The starting design is a 123-residue nanobody that sits against a patch of helix, loop and strand on its target, a plasmid stabilization system protein from Rhodobacterales. All structures and binding effects described here are predicted by computation, and none has been measured.

Target sequence: MKVIITQTAEDSLEEIYRYKCEYSVAHADDFLSNIYAFTTDNLSVFPRLGRVYNPERGLFRLIYAKAFNIYYTIREQEVFVLFIIDGSISLNQELADPKVPLPEF

Starting design: QVQLVESGGGMVQPGGSLRLSCAASGFTVGNSDMHWVRRAPGKGPEWVSTIYGDGGSTYYADSVKGRFTISRDNAKNTLYLQMNSLKPEDTALYYCAKISYDSDDGGTVKAYWGQGTQVTVSS

A model of the two together, with the target as the first chain:
């Protein structure tokens, strides 16, 4: 199944990358490479690996490295990764709130 | 050790039916998320169906929806795929899979696959 990393997912991942660079660029680079491979390699074969997070919005959540929440949806036989959020420092409640819009894809 | 053994494949004509089985050992099928994946000749793996251990909810690829049914028998520790209305494009090596996922270990994923069972649909 094709996996599409949306611009909002890229933007959210860039935020994580930037703060990790404040401590170690080498670790930030490794993290970025690893989470991309983890997301695309696994969701392309196992799109239902993540658990239903918000059924009304069609959202799934897959957890990477204990704290990083990968939010995605499945539409028209494709996986759309919408956000990647550090759950250790960010609240996941925004994506459960029906008033918060999902990105267009 | 986790082991998965697929069976029930064979040659059928278009419109035919087959029931695939996946005998599991080393873990409890009813407590695990289980998957069917197929690999057509010259192609990469294609997801077919999933049954979640928690609640037993089932999901299907659009290409098989309405024709295939995933199920399990927890007493026999066995996963099933009932395939009806088979088409030539369903010809593939079919695998059952269990995925061990540890979010604490940097997101390490280990896929356990059987040897696969061949399904051939020819007109």
């Amino acid at each position: 199944m094709k996996v599409i990393i949306t611009q909002t997912a890229e933007d959210s991942l860039e935020e994580i990358y930037r703060y990790k660079c404040e401590y170690s660029v080498a670790h930030a680079d490794d993290f970025l490479s690893n989470i991309y491979a983890f997301t695309t390699d696994n969701l392309s074969v196992f799109p239902r690996l993540g658990r239903v997070y918000n059924p009304e919005r069609g959202l799934f959540r897959l957890i990477y490295a204990k704290a990083f929440n990968i939010y995605y949806t499945i539409r028209e036989q494709e996986v759309f990764v919408l956000f990647i959020i550090d759950g250790s420092i960010s609240l996941n409640q925004e994506l459960a709130d029906p008033k918060v819009p999902l990105p267009e894809f | 050790q986790v082991q998965l053994v697929e069976s029930g494949g064979g040659m059928v004509q278009p419109g035919g039916s087959l029931r695939l089985s996946c005998a599991a050992s080393g873990f409890t099928v009813g407590n695990s998320d289980m998957h069917w994946v197929r690999r057509a000749p010259g192609k990469g793996p294609e997801w077919v169906s999933t049954i979640y251990g928690d609640g037993g909810s089932t999901y299907y690829a659009d290409s098989v929806k309405g024709r295939f049914t995933i199920s399990r028998d927890n007493a026999k520790n066995t996963l099933y795929l009932q395939m009806n209305s088979l088409k030539p494009e369903d010809t593939a090596l079919y695998y059952c899979a269990k995925i061990s996922y540890d979010s604490d270990d940097g997101g390490t994923v280990k896929a356990y696959w059987g040897q696969g069972t061949q399904v051939t649909v020819s007109s």

Numbering is sequential along each chain. The binder's His35, Val37, Ala97, Ile99 and Trp113 surround target Phe46, while its Trp47, Thr50, Tyr52 and Tyr59 gather around target Arg48. Binder Asp33 forms a salt bridge with target Arg51. In the binder's CDR3 loop, Tyr101 lies against target Phe38, Leu62 and Ile63, and Val109 meets target Phe38 and Asn42. Each design is made from, and compared with, the best so far, called the incumbent.

The first design combines Tyr52→Pro and Tyr59→Ile in CDR2. Both tyrosines rest against target Arg48, and Tyr52 also hydrogen-bonds to the target backbone at Arg48 and Gly50. The design scores far below the incumbent and cannot be placed reliably on the target. Losing two aromatic faces beside the arginine is a plausible cause, though the replacements cannot be judged separately.

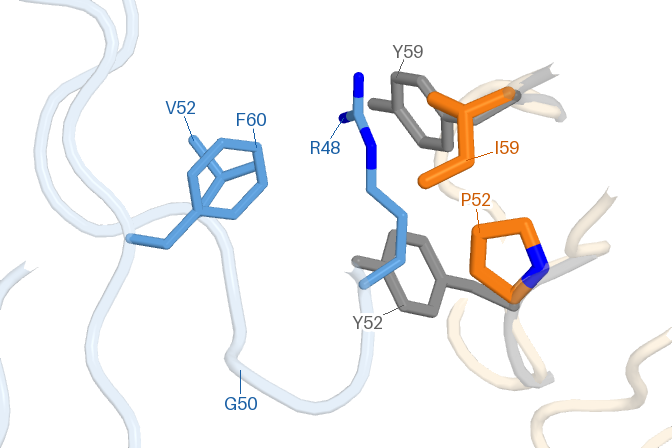
Tyr52→Pro and Tyr59→Ile are overlaid on the earlier pose near target Arg48 and Gly50, with old side chains gray, new ones orange and target residues blue. Only one of the repeated predictions is pictured each time, with dashes for its possible hydrogen bonds; the description keeps to bonds found in a majority of the models.

Gly106→Asp changes a CDR3 residue that only grazes target Tyr64 and Ala65. It is predicted to be neutral, and the incumbent stands. The aspartate remains just as peripheral, so its charge probably finds no partner.

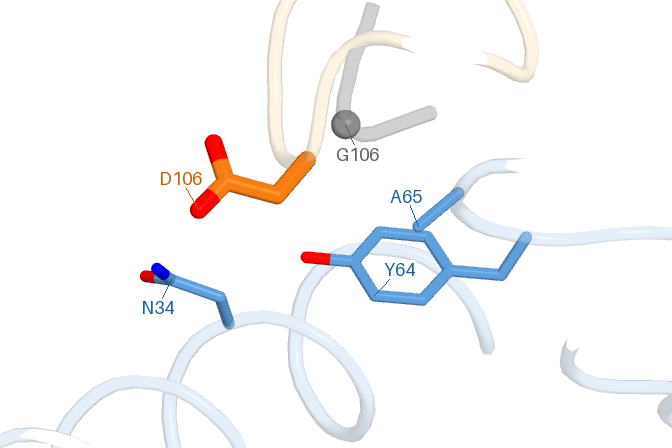
Gly106→Asp is shown with target Asn34, Tyr64 and Ala65.

The next design pairs Ile99→Tyr with Asp104→Tyr. Ile99 contacts target Phe46 and Leu49, whereas Asp104 scarcely reaches target Lys66. The pair is predicted to be deleterious. No dependable binding arrangement emerges, but a tyrosine may be too bulky for the space beside target Phe46.

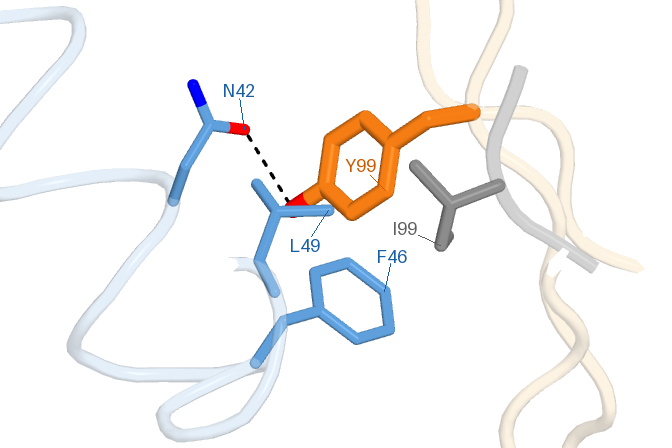
Ile99→Tyr is shown with target Asn42, Phe46 and Leu49.

Tyr59→Ile with Gly106→Asn alters one residue lying against target Arg48 and another at the fringe of target Tyr64 and Ala65. This design falls far below the incumbent, and its placement is uncertain. Suspicion rests on Tyr59→Ile, which it shares with the first design.

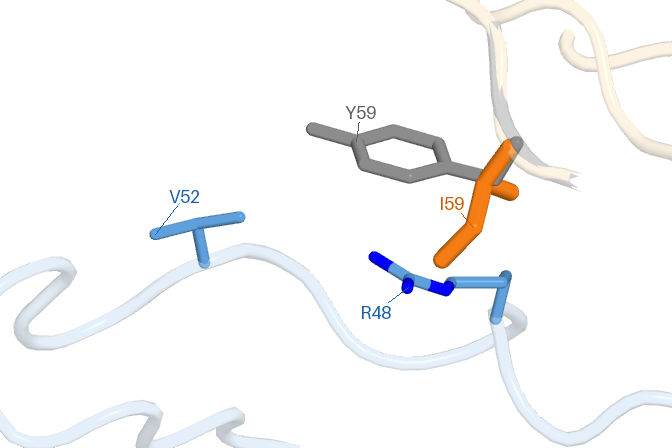
Tyr59→Ile is overlaid on the earlier pose beside target Arg48 and Val52.

Gly106→Lys and Gly107→Asn add side chains to two glycines that brush target Tyr64 and Ala65, with Gly107 also near target Phe38. The design scores about level with the incumbent and is not kept. Lys106 makes no lasting contact, while Asn107 settles against target Tyr64 and Ala65 and hydrogen-bonds to the latter's backbone. The contacts do not explain why this brings no gain.

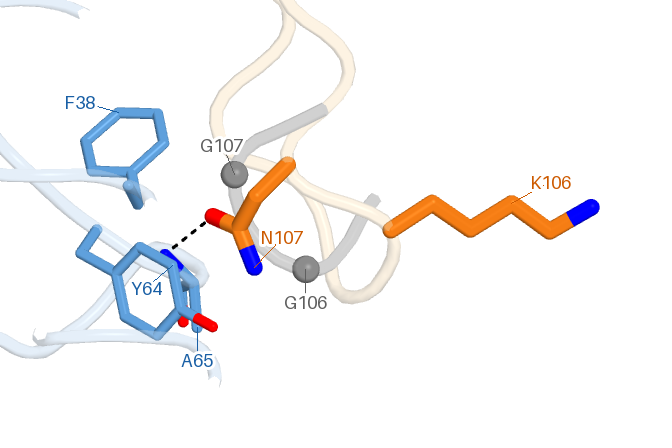
Gly106→Lys and Gly107→Asn are shown with target Phe38, Tyr64 and Ala65.

Asp104→Ala removes a negative charge in marginal contact with target Lys66. The predicted effect is neutral, leaving the incumbent in place. Alanine makes the same faint contact, suggesting that the aspartate forms no important salt bridge.

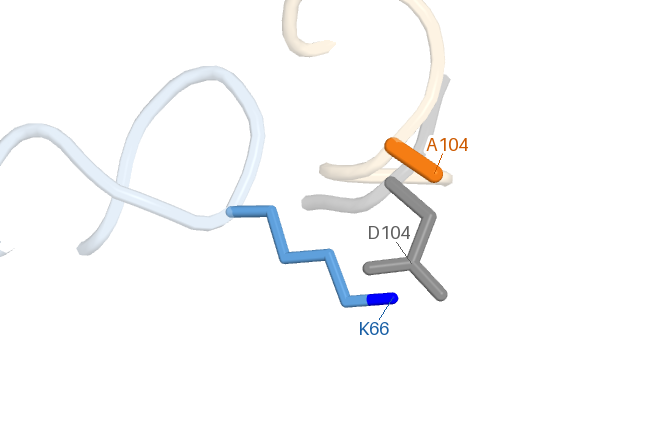
Asp104→Ala is shown beside target Lys66.

Tyr59→Thr exchanges a ring that lies along target Arg48 for a short side chain that still has a hydroxyl. It is predicted to be strongly deleterious, and the modelled complex is unreliable. This single replacement isolates position 59, where the aromatic ring probably matters because it can stack with arginine's flat, positively charged end.

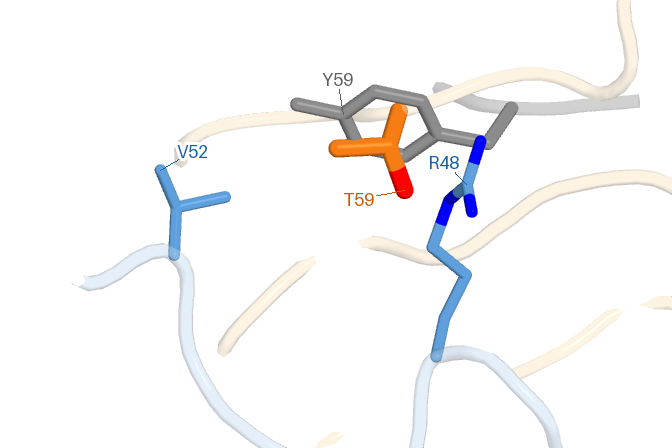
Tyr59→Thr is shown with target Arg48 and Val52.

Tyr52→Lys and Tyr59→Phe again change both tyrosines beside target Arg48, including the one bonded to the target backbone. The result scores below the incumbent, with no trustworthy placement. The loss is smaller than in designs lacking a ring at position 59, which fits a role for that ring, although either replacement could cause the decline.

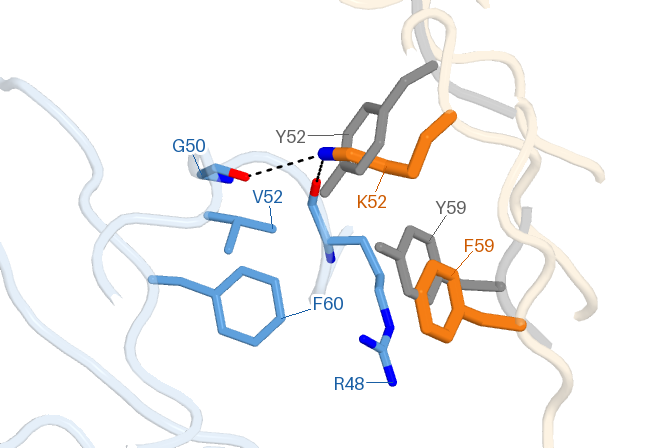
Tyr52→Lys and Tyr59→Phe are shown with target Arg48, Gly50, Val52 and Phe60.

Ser103→Phe and Asp104→Tyr enlarge two residues that skim target Lys66, with Ser103 also close to target Ala65. Together they are predicted to be neutral and are not carried forward. Phe103 now meets target Ile63 and Tyr104 lies against target Lys66, so extra contact at this edge appears to be worth little.

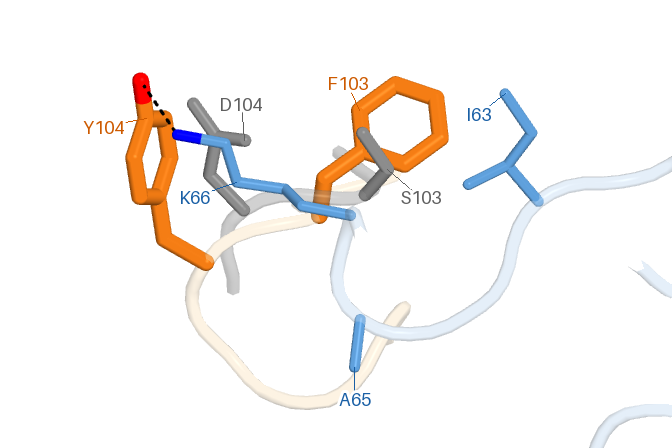
Ser103→Phe and Asp104→Tyr are shown with target Ile63, Ala65 and Lys66.

Another design joins Ile99→Tyr, at the contact with target Phe46 and Leu49, to Ser103→Trp, at the margin of target Ala65 and Lys66. It scores far below the incumbent and has no well-defined position on the target. Both designs with Tyr99 lose ground, whereas aromatics at 103 and 104 can be tolerated. Crowding at 99 is therefore a likely cause, though the tryptophan may add to it.

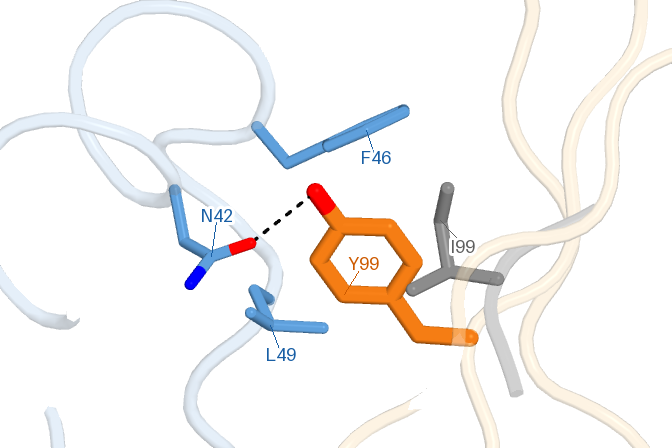
Ile99→Tyr is shown among target Asn42, Phe46 and Leu49.

Tyr59→Glu puts a negative charge in place of the ring against target Arg48. The replacement is predicted to be highly deleterious. The complex is too uncertain to read contacts from, but an opposite charge apparently cannot substitute for the aromatic surface.

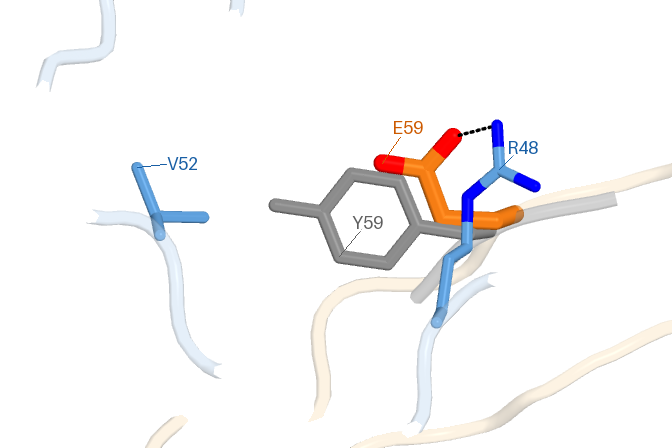
Tyr59→Glu is shown with target Arg48 and Val52.

Ile99→Val trims one carbon from the side chain touching target Phe46 and Leu49. This design scores above the incumbent and replaces it. Val99 keeps the contact with target Phe46, binder Val109 picks up target Leu49, and binder Gly106 gains backbone hydrogen bonds to target Ala65 and Lys66. In exchange, the binder loses Thr50's contact with target Arg48, Tyr52's bond to target Gly50 and Tyr101's contact with target Phe38. The smaller hydrophobic residue may let CDR3 settle more favorably.

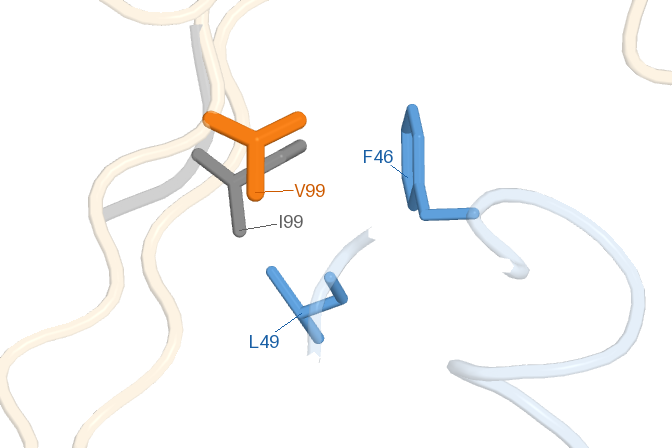
Ile99→Val is shown with target Phe46 and Leu49.

On the Val99 incumbent, Tyr52→Phe removes the hydroxyl from a residue that leans on target Arg48 and hydrogen-bonds to its backbone. The change is predicted to be deleterious. Phenylalanine only brushes target Arg48, Gly50 and Arg51, which suggests that the hydrogen bond holds this position against the target loop.

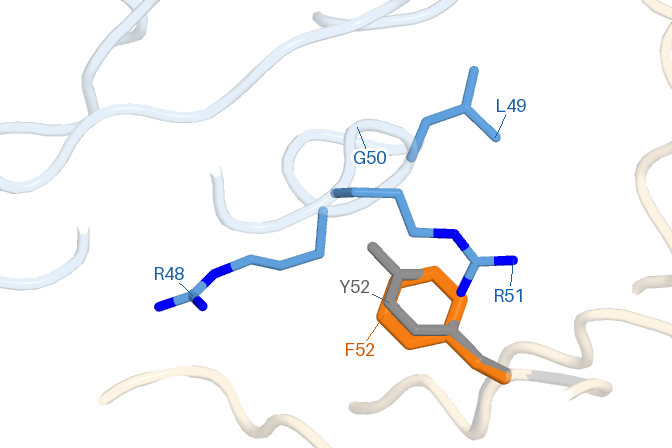
Tyr52→Phe is shown near target Arg48, Gly50 and Arg51, with the old binder overlaid on the new pose.

Val99→Lys introduces a charge at the contact with target Phe46. The design scores far below the incumbent. Lysine touches target Phe46 and Leu49 and hydrogen-bonds to target Asn42, but these contacts probably do not repay the cost of fitting a long, charged side chain into hydrophobic surroundings.

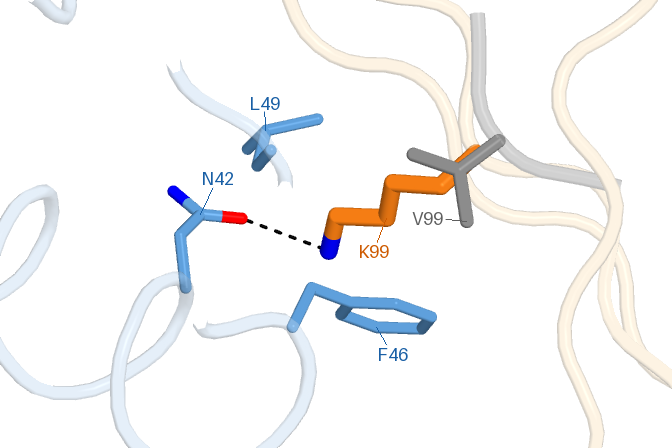
Val99→Lys is shown with target Asn42, Phe46 and Leu49.

Tyr52→Arg comes together with Gly107→Gln. In the incumbent, Tyr52 contacts target Arg48 and bonds to its backbone, while Gly107 lightly touches target Phe38 and Ile63. The combination is predicted to be beneficial and becomes the incumbent. Arg52 hydrogen-bonds to the target backbone at Arg48 and Gly50, despite the nearby positive charge of target Arg51, and Gln107 rests against target Tyr64 and Ala65. Among other shifts, binder Thr50 regains target Arg48 and binder Gly106 loses its bond to target Lys66. The gain could reflect arginine's hydrogen-bond donors, glutamine's added surface, or both.

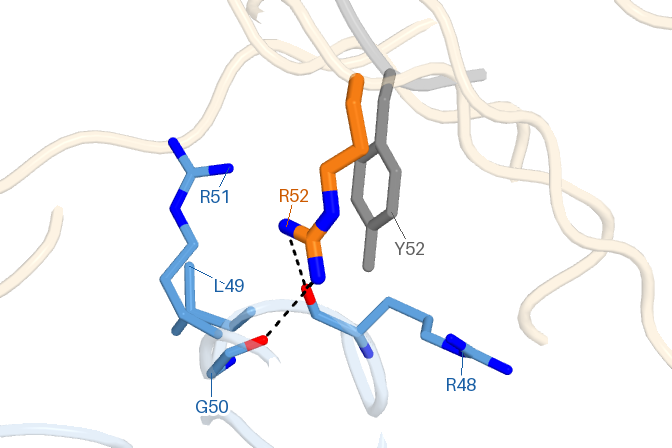
Tyr52→Arg is shown with target Arg48, Leu49, Gly50 and Arg51.

Thr50→Val swaps a hydroxyl for a methyl group in a CDR2 residue that contacts target Arg48. Scoring above the incumbent, this design takes its place. Valine has only slight contact with target Arg48. Elsewhere, binder Val109 gains target Leu49, while binder Val37 and Asp62 lose target Val45 and Gln77, respectively. These contacts do not clearly explain the improvement.

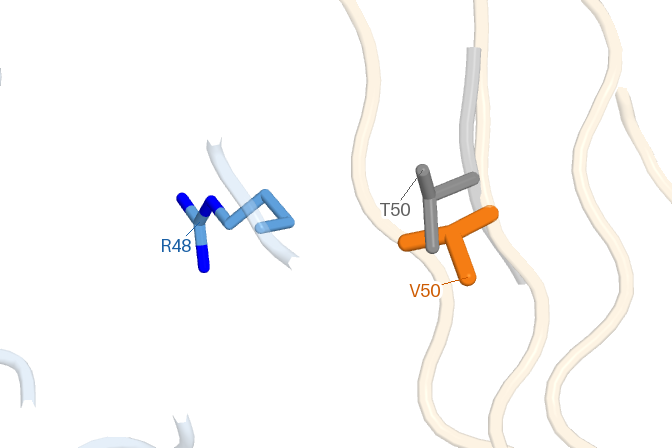
Thr50→Val is shown beside target Arg48.

The best design overall carries Thr50→Val, Tyr52→Arg, Ile99→Val and Gly107→Gln. It scores far above the starting design, and its interface is predicted with moderate confidence.

Final design: QVQLVESGGGMVQPGGSLRLSCAASGFTVGNSDMHWVRRAPGKGPEWVSVIRGDGGSTYYADSVKGRFTISRDNAKNTLYLQMNSLKPEDTALYYCAKVSYDSDDGQTVKAYWGQGTQVTVSS

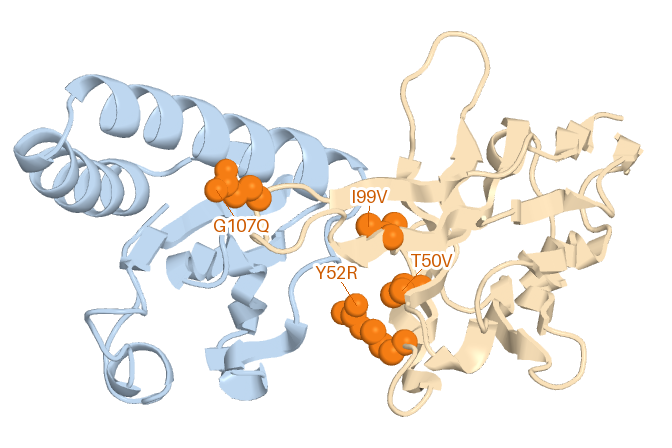
The final complex is shown with the target pale blue, the binder pale orange and the side chains that differ from the start as orange spheres.

Against this target, the predictions favor a binder that encloses target Phe46 and engages the stretch from target Arg48 to Arg51. In the final model, binder His35, Ala97, Val99, Ala111 and Trp113 form the enclosure. A small hydrophobic residue is favored at position 99, with valine ahead of isoleucine, while lysine and probably tyrosine are best avoided. Binder Trp47 and Tyr59 offer aromatic surfaces to target Arg48, and every design without a ring at 59 scores far lower. Position 52 appears to need a donor that reaches the target backbone, as tyrosine and arginine do and phenylalanine cannot. Valine is preferred to threonine at 50, and binder Asp33 and Asp54 supply negative charges to target Arg51.

In CDR3, Tyr101 and Val109 cover target Phe38, and Gln107 adds a hydrogen bond to target Tyr64, though its separate value is untested. Replacements at binder positions 103, 104 and 106 bring no predicted gain, even where they add contacts, so the predictions favor refining the fit around target Phe46 and Arg48 over adding bulk at that edge.